Biochemist: A tryptophan on one of the target's strands catches my eye, with a nanobody loop lying alongside it. The target is a putative restriction endonuclease domain-containing protein from Oscillatoriales, possibly just one domain of it.

The target sequence is: MSLHFARLKTIEKRQQYEQRGIREYWIVDPQARVVMLMVLVNGSYQATEFTGNQQIISRTFPELKLTAEQVLEAA

The starting nanobody is: QVQLVESGGGLVQAGGSLRLSCAASGSIFTVLLMGWYRQAPGKERELVAAITSEGIEIYADSVKGRFTISRDNAKNTVYLQMNSLKPEDTAVYYCNFGILQYEGDEDVVQYYWGKGTPVTVSS

Structural biologist: That is the target's Trp26, numbering each chain sequentially rather than by an antibody scheme. The binder's CDR3 forms backbone hydrogen bonds with it and with Val28, while CDR1, CDR2 and some framework residues meet the target loop around Phe61. Every structure and effect here comes from comparing computed interfaces, and none is measured. Each change is made on the running best and carried forward only if the prediction improves.

Biochemist: Take serine 53 to tyrosine, in the binder's CDR2, where the serine grazes the target's Leu66. How does that variant stack up against the starting design on binding?

Structural biologist: Roughly level, as predicted. The tyrosine lies against the target's Leu66 and Ala74 and hydrogen-bonds to the Gln70 backbone, and the binder's Glu54 also bonds to Gln70. These contacts may be too peripheral to matter, and the serine stays.

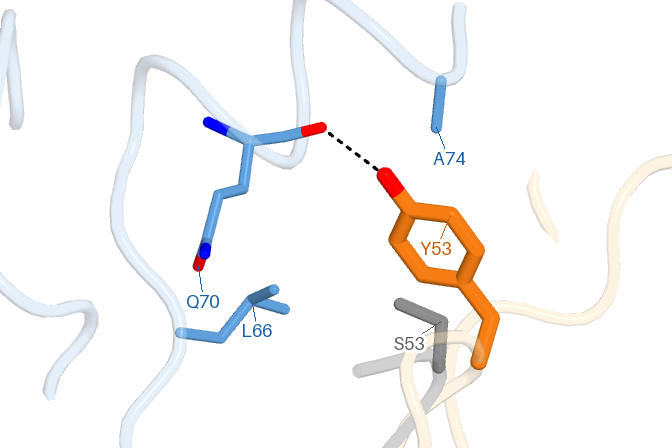
Serine 53 to tyrosine near Leu66, Gln70 and Ala74, with the old side chain gray, the new one orange and target residues blue. Throughout, dashed lines are the polar contacts of just the one model drawn; a bond that most other predictions lack is treated as absent in the text.

Biochemist: Met34 in CDR1 only brushes the target's Phe61. Weaker or stronger with methionine 34 to aspartate?

Structural biologist: Weaker, in the model. The aspartate is just as marginal to Phe61, and the binder's Leu32 gains contact with Trp26, so contacts don't explain it. This position usually faces a nanobody's core, where a charge could unsettle the loop.

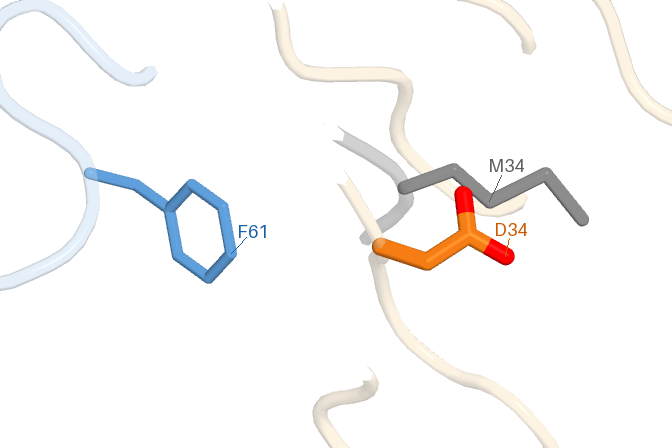
Methionine 34 to aspartate, with the target's Phe61.

Biochemist: Its neighbor Leu33 nestles against the target's Trp26, Phe61 and Leu64. After leucine 33 to tyrosine, how well does the nanobody bind?

Structural biologist: Far less well, by prediction. The complex has no reliable modelled arrangement, so I can't describe new contacts. A long ring with a polar tip is probably too much for that hydrophobic recess.

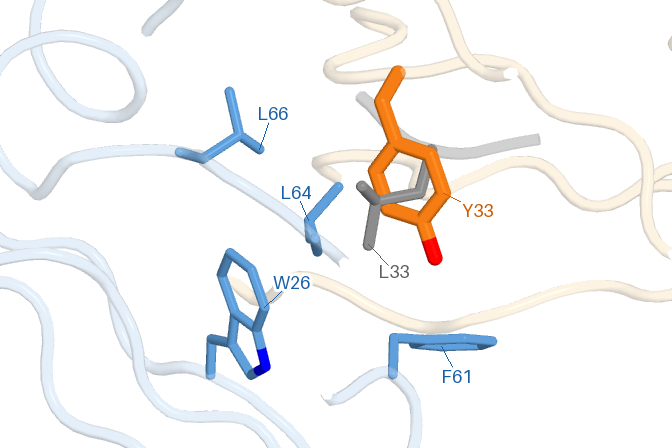
Leucine 33 to tyrosine, with the target's Trp26, Phe61, Leu64 and Leu66.

Biochemist: In CDR3, Val109 rests on the target's Trp26 and pairs with its backbone. Where does valine 109 to isoleucine stand against the running best?

Structural biologist: Behind it on predicted binding. Isoleucine keeps both interactions and reaches Val28. The binder's Thr52 gains contact with Leu66 and its Tyr111 with Trp26, but its Leu100 loses Val28. I suspect the extra carbon crowds a neighbor that already fits.

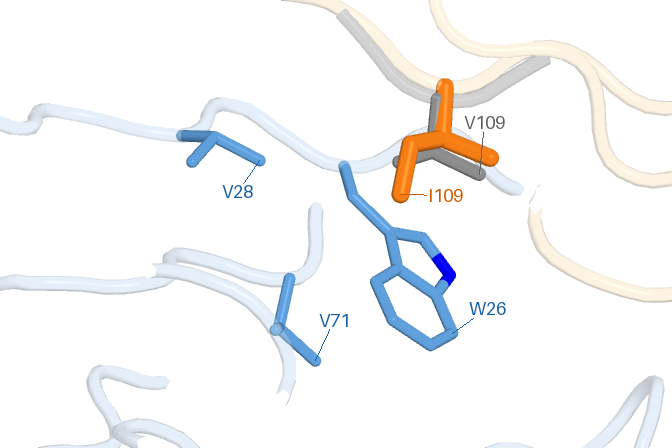
Valine 109 to isoleucine, with the target's Trp26, Val28 and Val71.

Biochemist: Back to the binder's Met34, at the fringe of Phe61. Is methionine 34 to isoleucine weaker or stronger?

Structural biologist: Predicted to be weaker, with the same faint contact. Since a charged and a hydrophobic replacement both lose ground, methionine's flexible, unbranched shape may matter inside the nanobody. The interface itself offers no explanation.

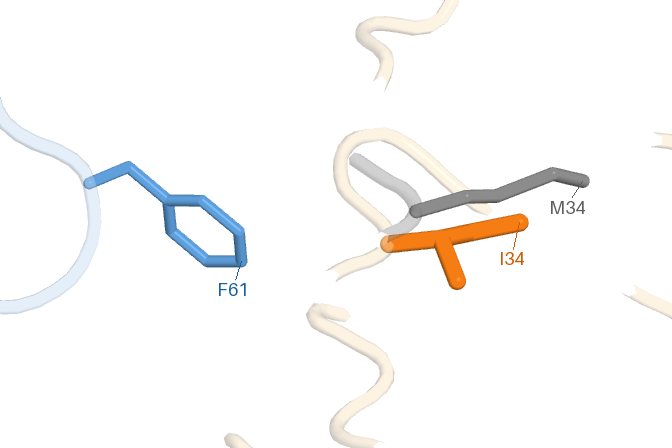
Methionine 34 to isoleucine, with the target's Phe61.

Biochemist: Tyr111 in CDR3 hydrogen-bonds to the target's Glu24, Trp26 and Ser58, and leans on Glu24, Thr60 and Phe61. How is binding after tyrosine 111 to phenylalanine?

Structural biologist: Probably better than before, the model says. The hydrogen bonds go with the hydroxyl, but the ring keeps its other contacts and now lies against Trp26. Burying a hydroxyl means stripping away its water, and those bonds may not have repaid the cost. Phe111 enters the running best.

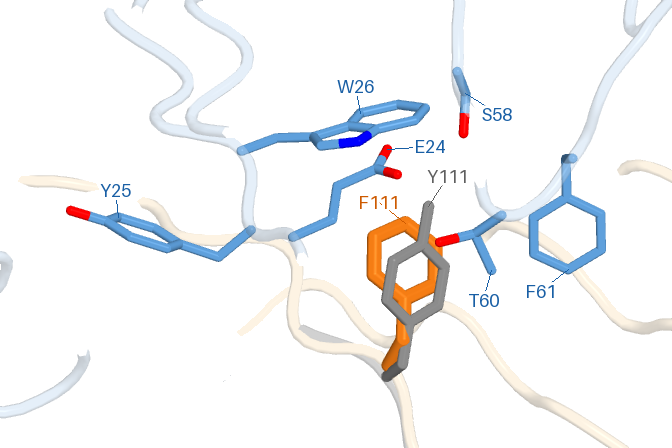
Tyrosine 111 to phenylalanine, with the target's Glu24, Trp26, Ser58, Thr60 and Phe61.

Biochemist: Val108 in CDR3 sits against the target's Lys13 and Tyr25. How does valine 108 to isoleucine compare with the running best?

Structural biologist: Its computed binding is roughly level. Isoleucine holds those contacts and adds Ile27. There seems to be room for the extra carbon but little reward, so valine remains.

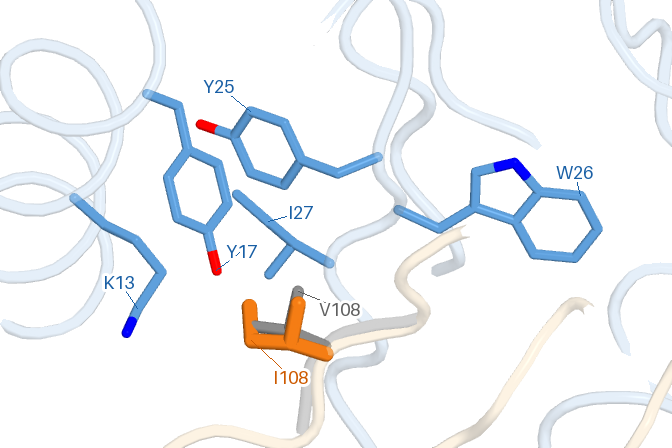
Valine 108 to isoleucine, with the target's Lys13, Tyr25 and Ile27.

Biochemist: Asp105, also in CDR3, touches the target's Met1 and forms a salt bridge with Lys9. Weaker or stronger with aspartate 105 to glutamate?

Structural biologist: Neither, in the prediction. Glutamate loses both interactions and only skims Lys9. The bridge was probably worth little, as is common when water competes for exposed charges.

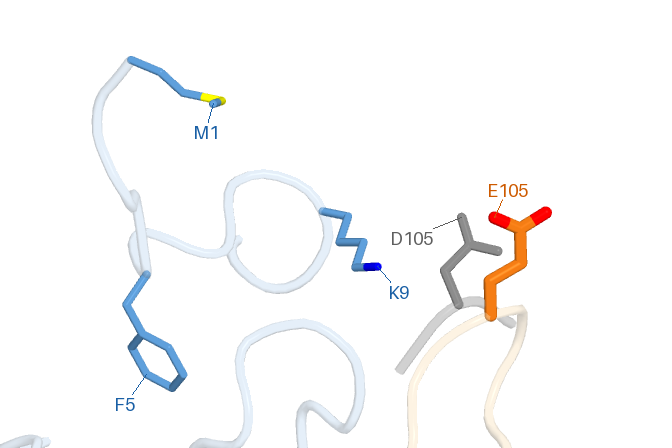
Aspartate 105 to glutamate, with the target's Met1, Phe5 and Lys9.

Biochemist: The binder's Val109 still lies on Trp26, backbone paired with backbone. After valine 109 to phenylalanine, how well does it bind?

Structural biologist: Much less well, we would predict, and no dependable binding geometry emerges. Together with the isoleucine variant, that suggests a tight space, where a ring could force the paired backbones apart.

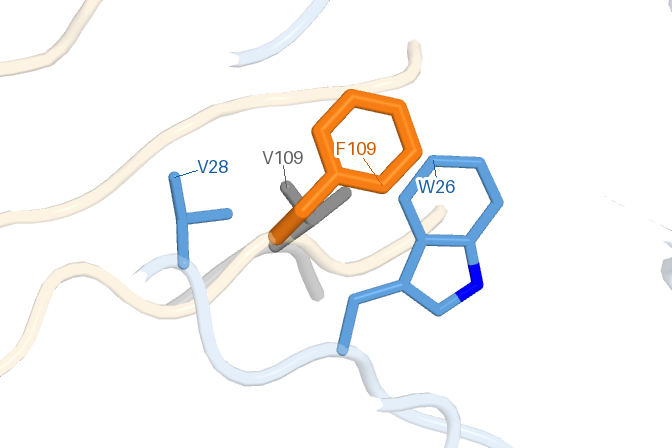
Valine 109 to phenylalanine, with the target's Trp26 and Val28.

Biochemist: Gln110 in CDR3 lies against the target's Tyr17 and hydrogen-bonds to it. How does glutamine 110 to glutamate stack up?

Structural biologist: About level with the running best in modelled binding. Glutamate has nearly the same shape and can accept a hydrogen bond from tyrosine. Both interactions survive, and the charge apparently adds nothing.

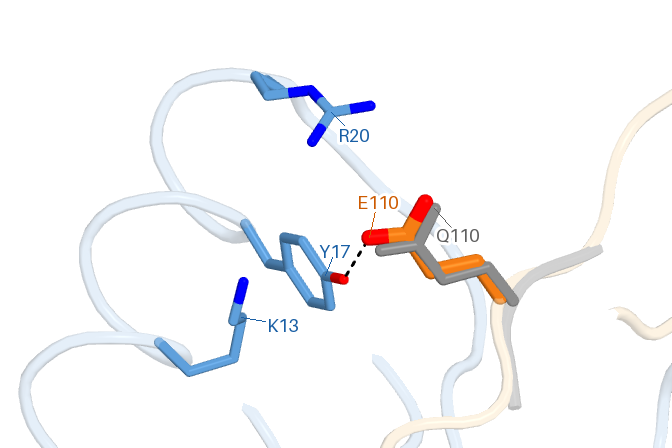
Glutamine 110 to glutamate, with the target's Lys13, Tyr17 and Arg20.

Biochemist: Now leucine 33 to aspartate, where the binder's leucine meets Trp26, Phe61 and Leu64. Weaker or stronger?

Structural biologist: Far weaker, as computed. Aspartate leaves the aromatic rings and scarcely reaches Leu64, and the binder's Glu106 loses a hydrogen bond to the target's Thr10. A short, charged side chain probably leaves the recess unfilled while being costly to bury.

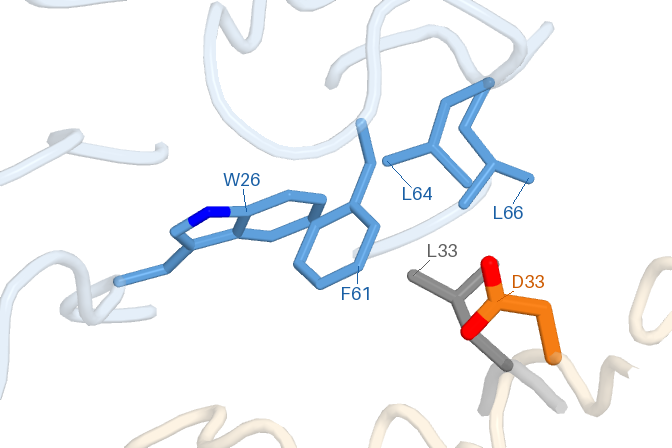
Leucine 33 to aspartate, with the target's Trp26, Phe61, Leu64 and Leu66.

Biochemist: Asn96, at the base of CDR3, contacts the target's Phe61. What happens to binding after asparagine 96 to leucine?

Structural biologist: It is predicted to stay about the same. Leucine is similar in size and meets Phe61 too, so filling the space may count for more than polarity here.

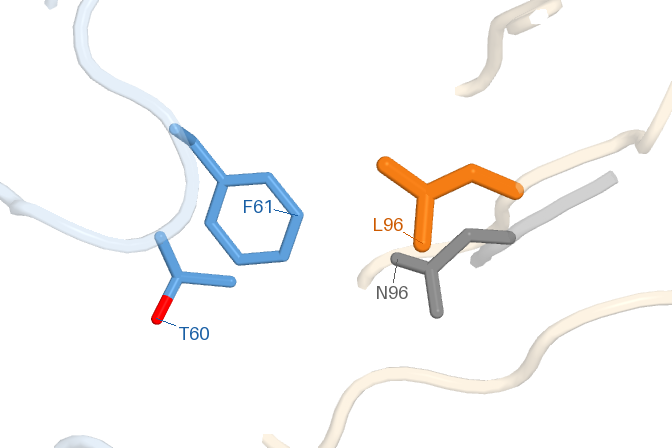
Asparagine 96 to leucine, with the target's Thr60 and Phe61.

Biochemist: Thr30 in CDR1 hardly reaches the target's Ala74. How does threonine 30 to tryptophan fare against the running best?

Structural biologist: It falls behind in the prediction. Tryptophan does settle against Ala74, and the binder's Leu32 picks up Leu66, so lost contacts aren't the cause. Perhaps the bulky ring shifts CDR1 unfavorably.

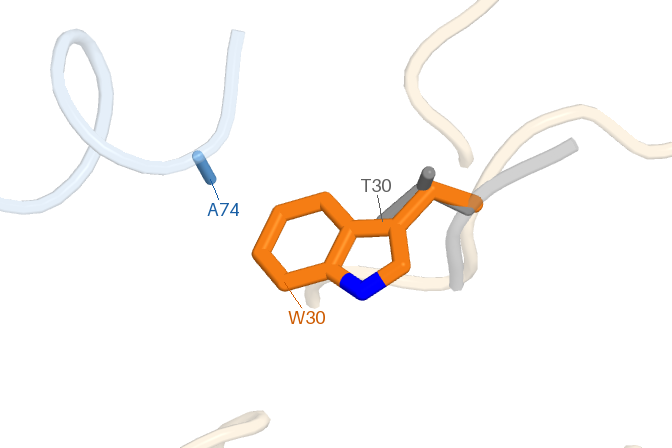
Threonine 30 to tryptophan, with the target's Ala74.

Biochemist: The binder's Leu33 remains among Trp26, Phe61 and Leu64. Weaker or stronger with leucine 33 to isoleucine?

Structural biologist: Stronger, by prediction. Isoleucine keeps those partners and adds the target's Leu66. It has leucine's size and hydrophobicity but branches closer to the backbone, which seems to suit the recess without tyrosine's bulk or aspartate's charge. Ile33 joins Phe111 in the running best.

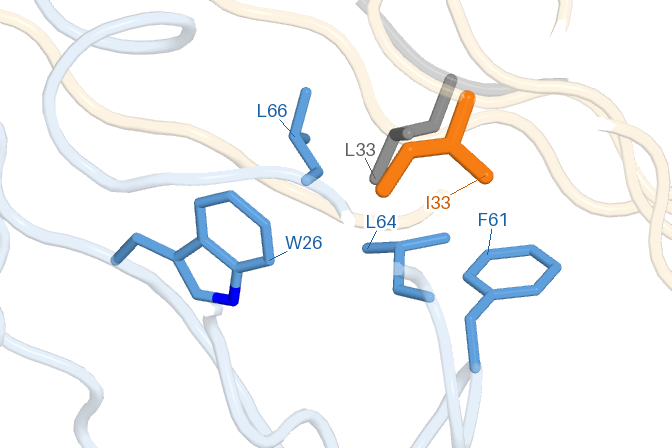
Leucine 33 to isoleucine, with the target's Trp26, Phe61, Leu64 and Leu66.

Biochemist: Asp107 in CDR3 pairs with the backbone of the target's Val28 and rests against that residue. How well does the nanobody bind after aspartate 107 to glutamate?

Structural biologist: Probably about as well as before, going by the model. Glutamate preserves both interactions and extends to Pro30. An acid presumably gains little from these nonpolar neighbors, and the change isn't kept.

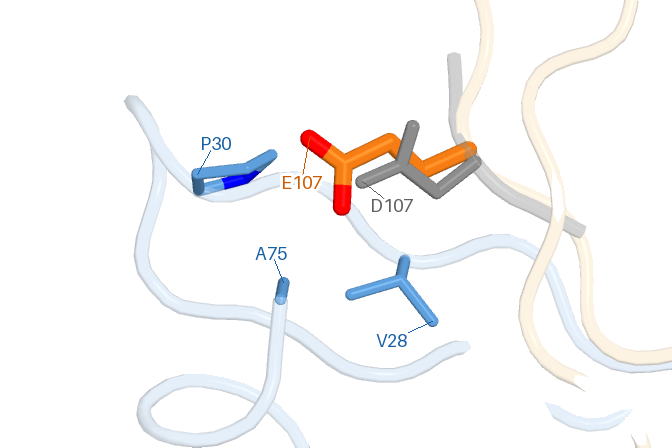
Aspartate 107 to glutamate, with the target's Val28, Pro30 and Ala75.

Biochemist: In the present running best, the binder's Asp105 has no lasting contact with the target. How does aspartate 105 to serine compare?

Structural biologist: Roughly level for predicted binding. Serine finds no stable partner either. As with glutamate, the position seems to contribute little, whether charged or not.

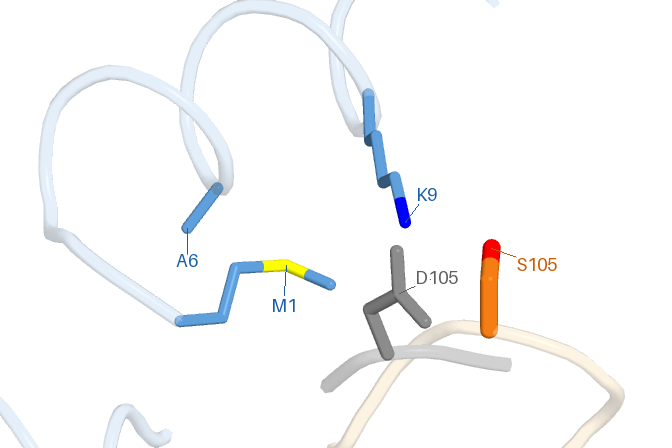
Aspartate 105 to serine, with the target's Met1, Ala6 and Lys9.

Biochemist: Ser53 in CDR2 now lacks any consistent target contact too. Is serine 53 to alanine weaker or stronger?

Structural biologist: Neither, as modelled. Alanine also stays clear of the target, and the binder's Ile58 loses contact with Leu64 at no evident cost. With both tyrosine and alanine tolerated, this looks like a permissive edge.

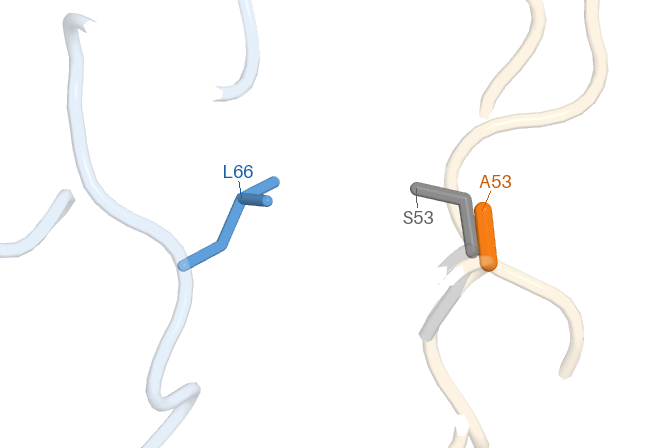
Serine 53 to alanine, with the target's Leu66.

Biochemist: The binder's Asp107 still touches Val28 and bonds to its backbone. After aspartate 107 to tyrosine, how is binding?

Structural biologist: Predicted to be better. The backbone pairing holds, and the ring spreads across the target's Val28, Pro30 and Ala75, although the binder's Gln110 no longer lies against Tyr17. Glutamate reached Pro30 without benefit, so the gain probably comes from covering this nonpolar patch with a broad, uncharged ring. Tyr107 is carried forward.

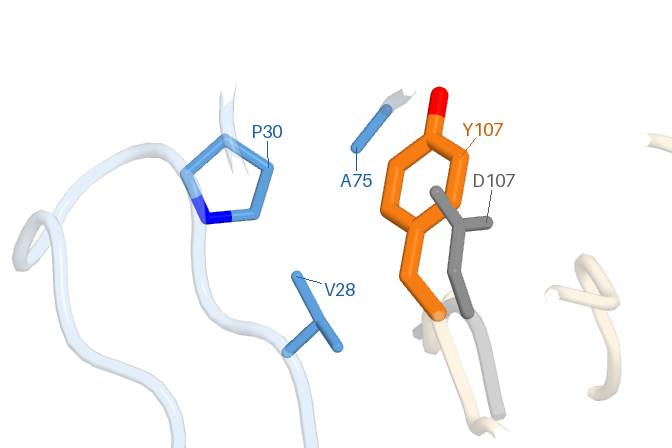
Aspartate 107 to tyrosine, with the target's Val28, Pro30 and Ala75.

Biochemist: Glu106 in CDR3 sits against the target's Thr10, hydrogen-bonding to its side chain and backbone. How does glutamate 106 to leucine stack up against the running best?

Structural biologist: Roughly level, in the prediction. Leucine gives up Thr10 and leans on the target's Lys13 instead. Contact with lysine's hydrocarbon stem may offset the lost bonds, or those bonds may be worth little. Glutamate stays.

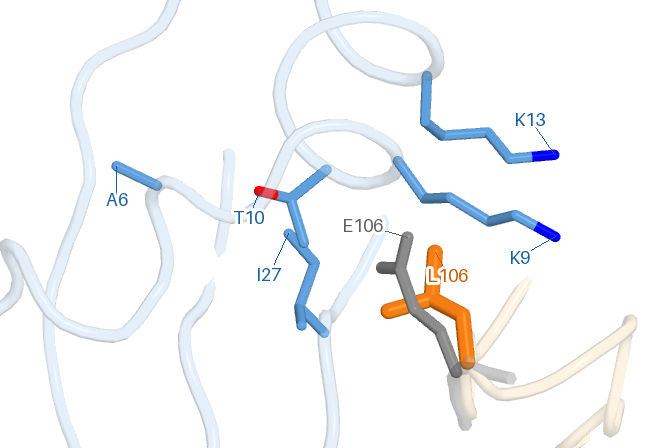
Glutamate 106 to leucine, with the target's Lys9, Thr10 and Lys13.

Biochemist: So which design is best overall?

Structural biologist: The one combining leucine 33 to isoleucine, aspartate 107 to tyrosine and tyrosine 111 to phenylalanine. Its predicted binding is far better than the starting nanobody's, and its interface is modelled with confidence.

Its sequence is: QVQLVESGGGLVQAGGSLRLSCAASGSIFTVLIMGWYRQAPGKERELVAAITSEGIEIYADSVKGRFTISRDNAKNTVYLQMNSLKPEDTAVYYCNFGILQYEGDEYVVQFYWGKGTPVTVSS

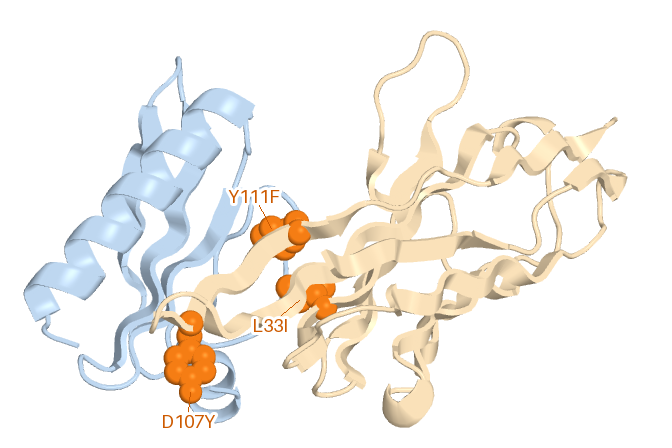
The whole final complex, with the target pale blue, the binder pale orange and the side chains that differ from the start as orange spheres.

Biochemist: What does this target want from a binder?

Structural biologist: The predictions favor a close hydrophobic fit around the target's Trp26 and Phe61. That means isoleucine at binder position 33, reaching Leu64 and Leu66 as well, and phenylalanine at 111, with no hydroxyl to bury. CDR3 keeps its backbone paired with Trp26 and Val28, preferring a compact valine at 109 and a tyrosine at 107 that covers Val28, Pro30 and Ala75.

Around that center, the binder's Tyr37 bonds to the Thr60 backbone, Leu100 meets Val28, Ala74 and Ala75, and Glu103 forms a salt bridge with Lys13, though no variant tests their worth. Binder positions 53, 96, 105, 106, 108 and 110 tolerate the changes tried without a predicted gain.

The predictions argue against a large ring or an acid at binder position 33, added bulk at 109, tryptophan at 30, and replacing Met34 with aspartate or isoleucine. Extra contacts alone often bring nothing. What the predictions favor is well-fitted nonpolar surface on the target's hydrophobic patches.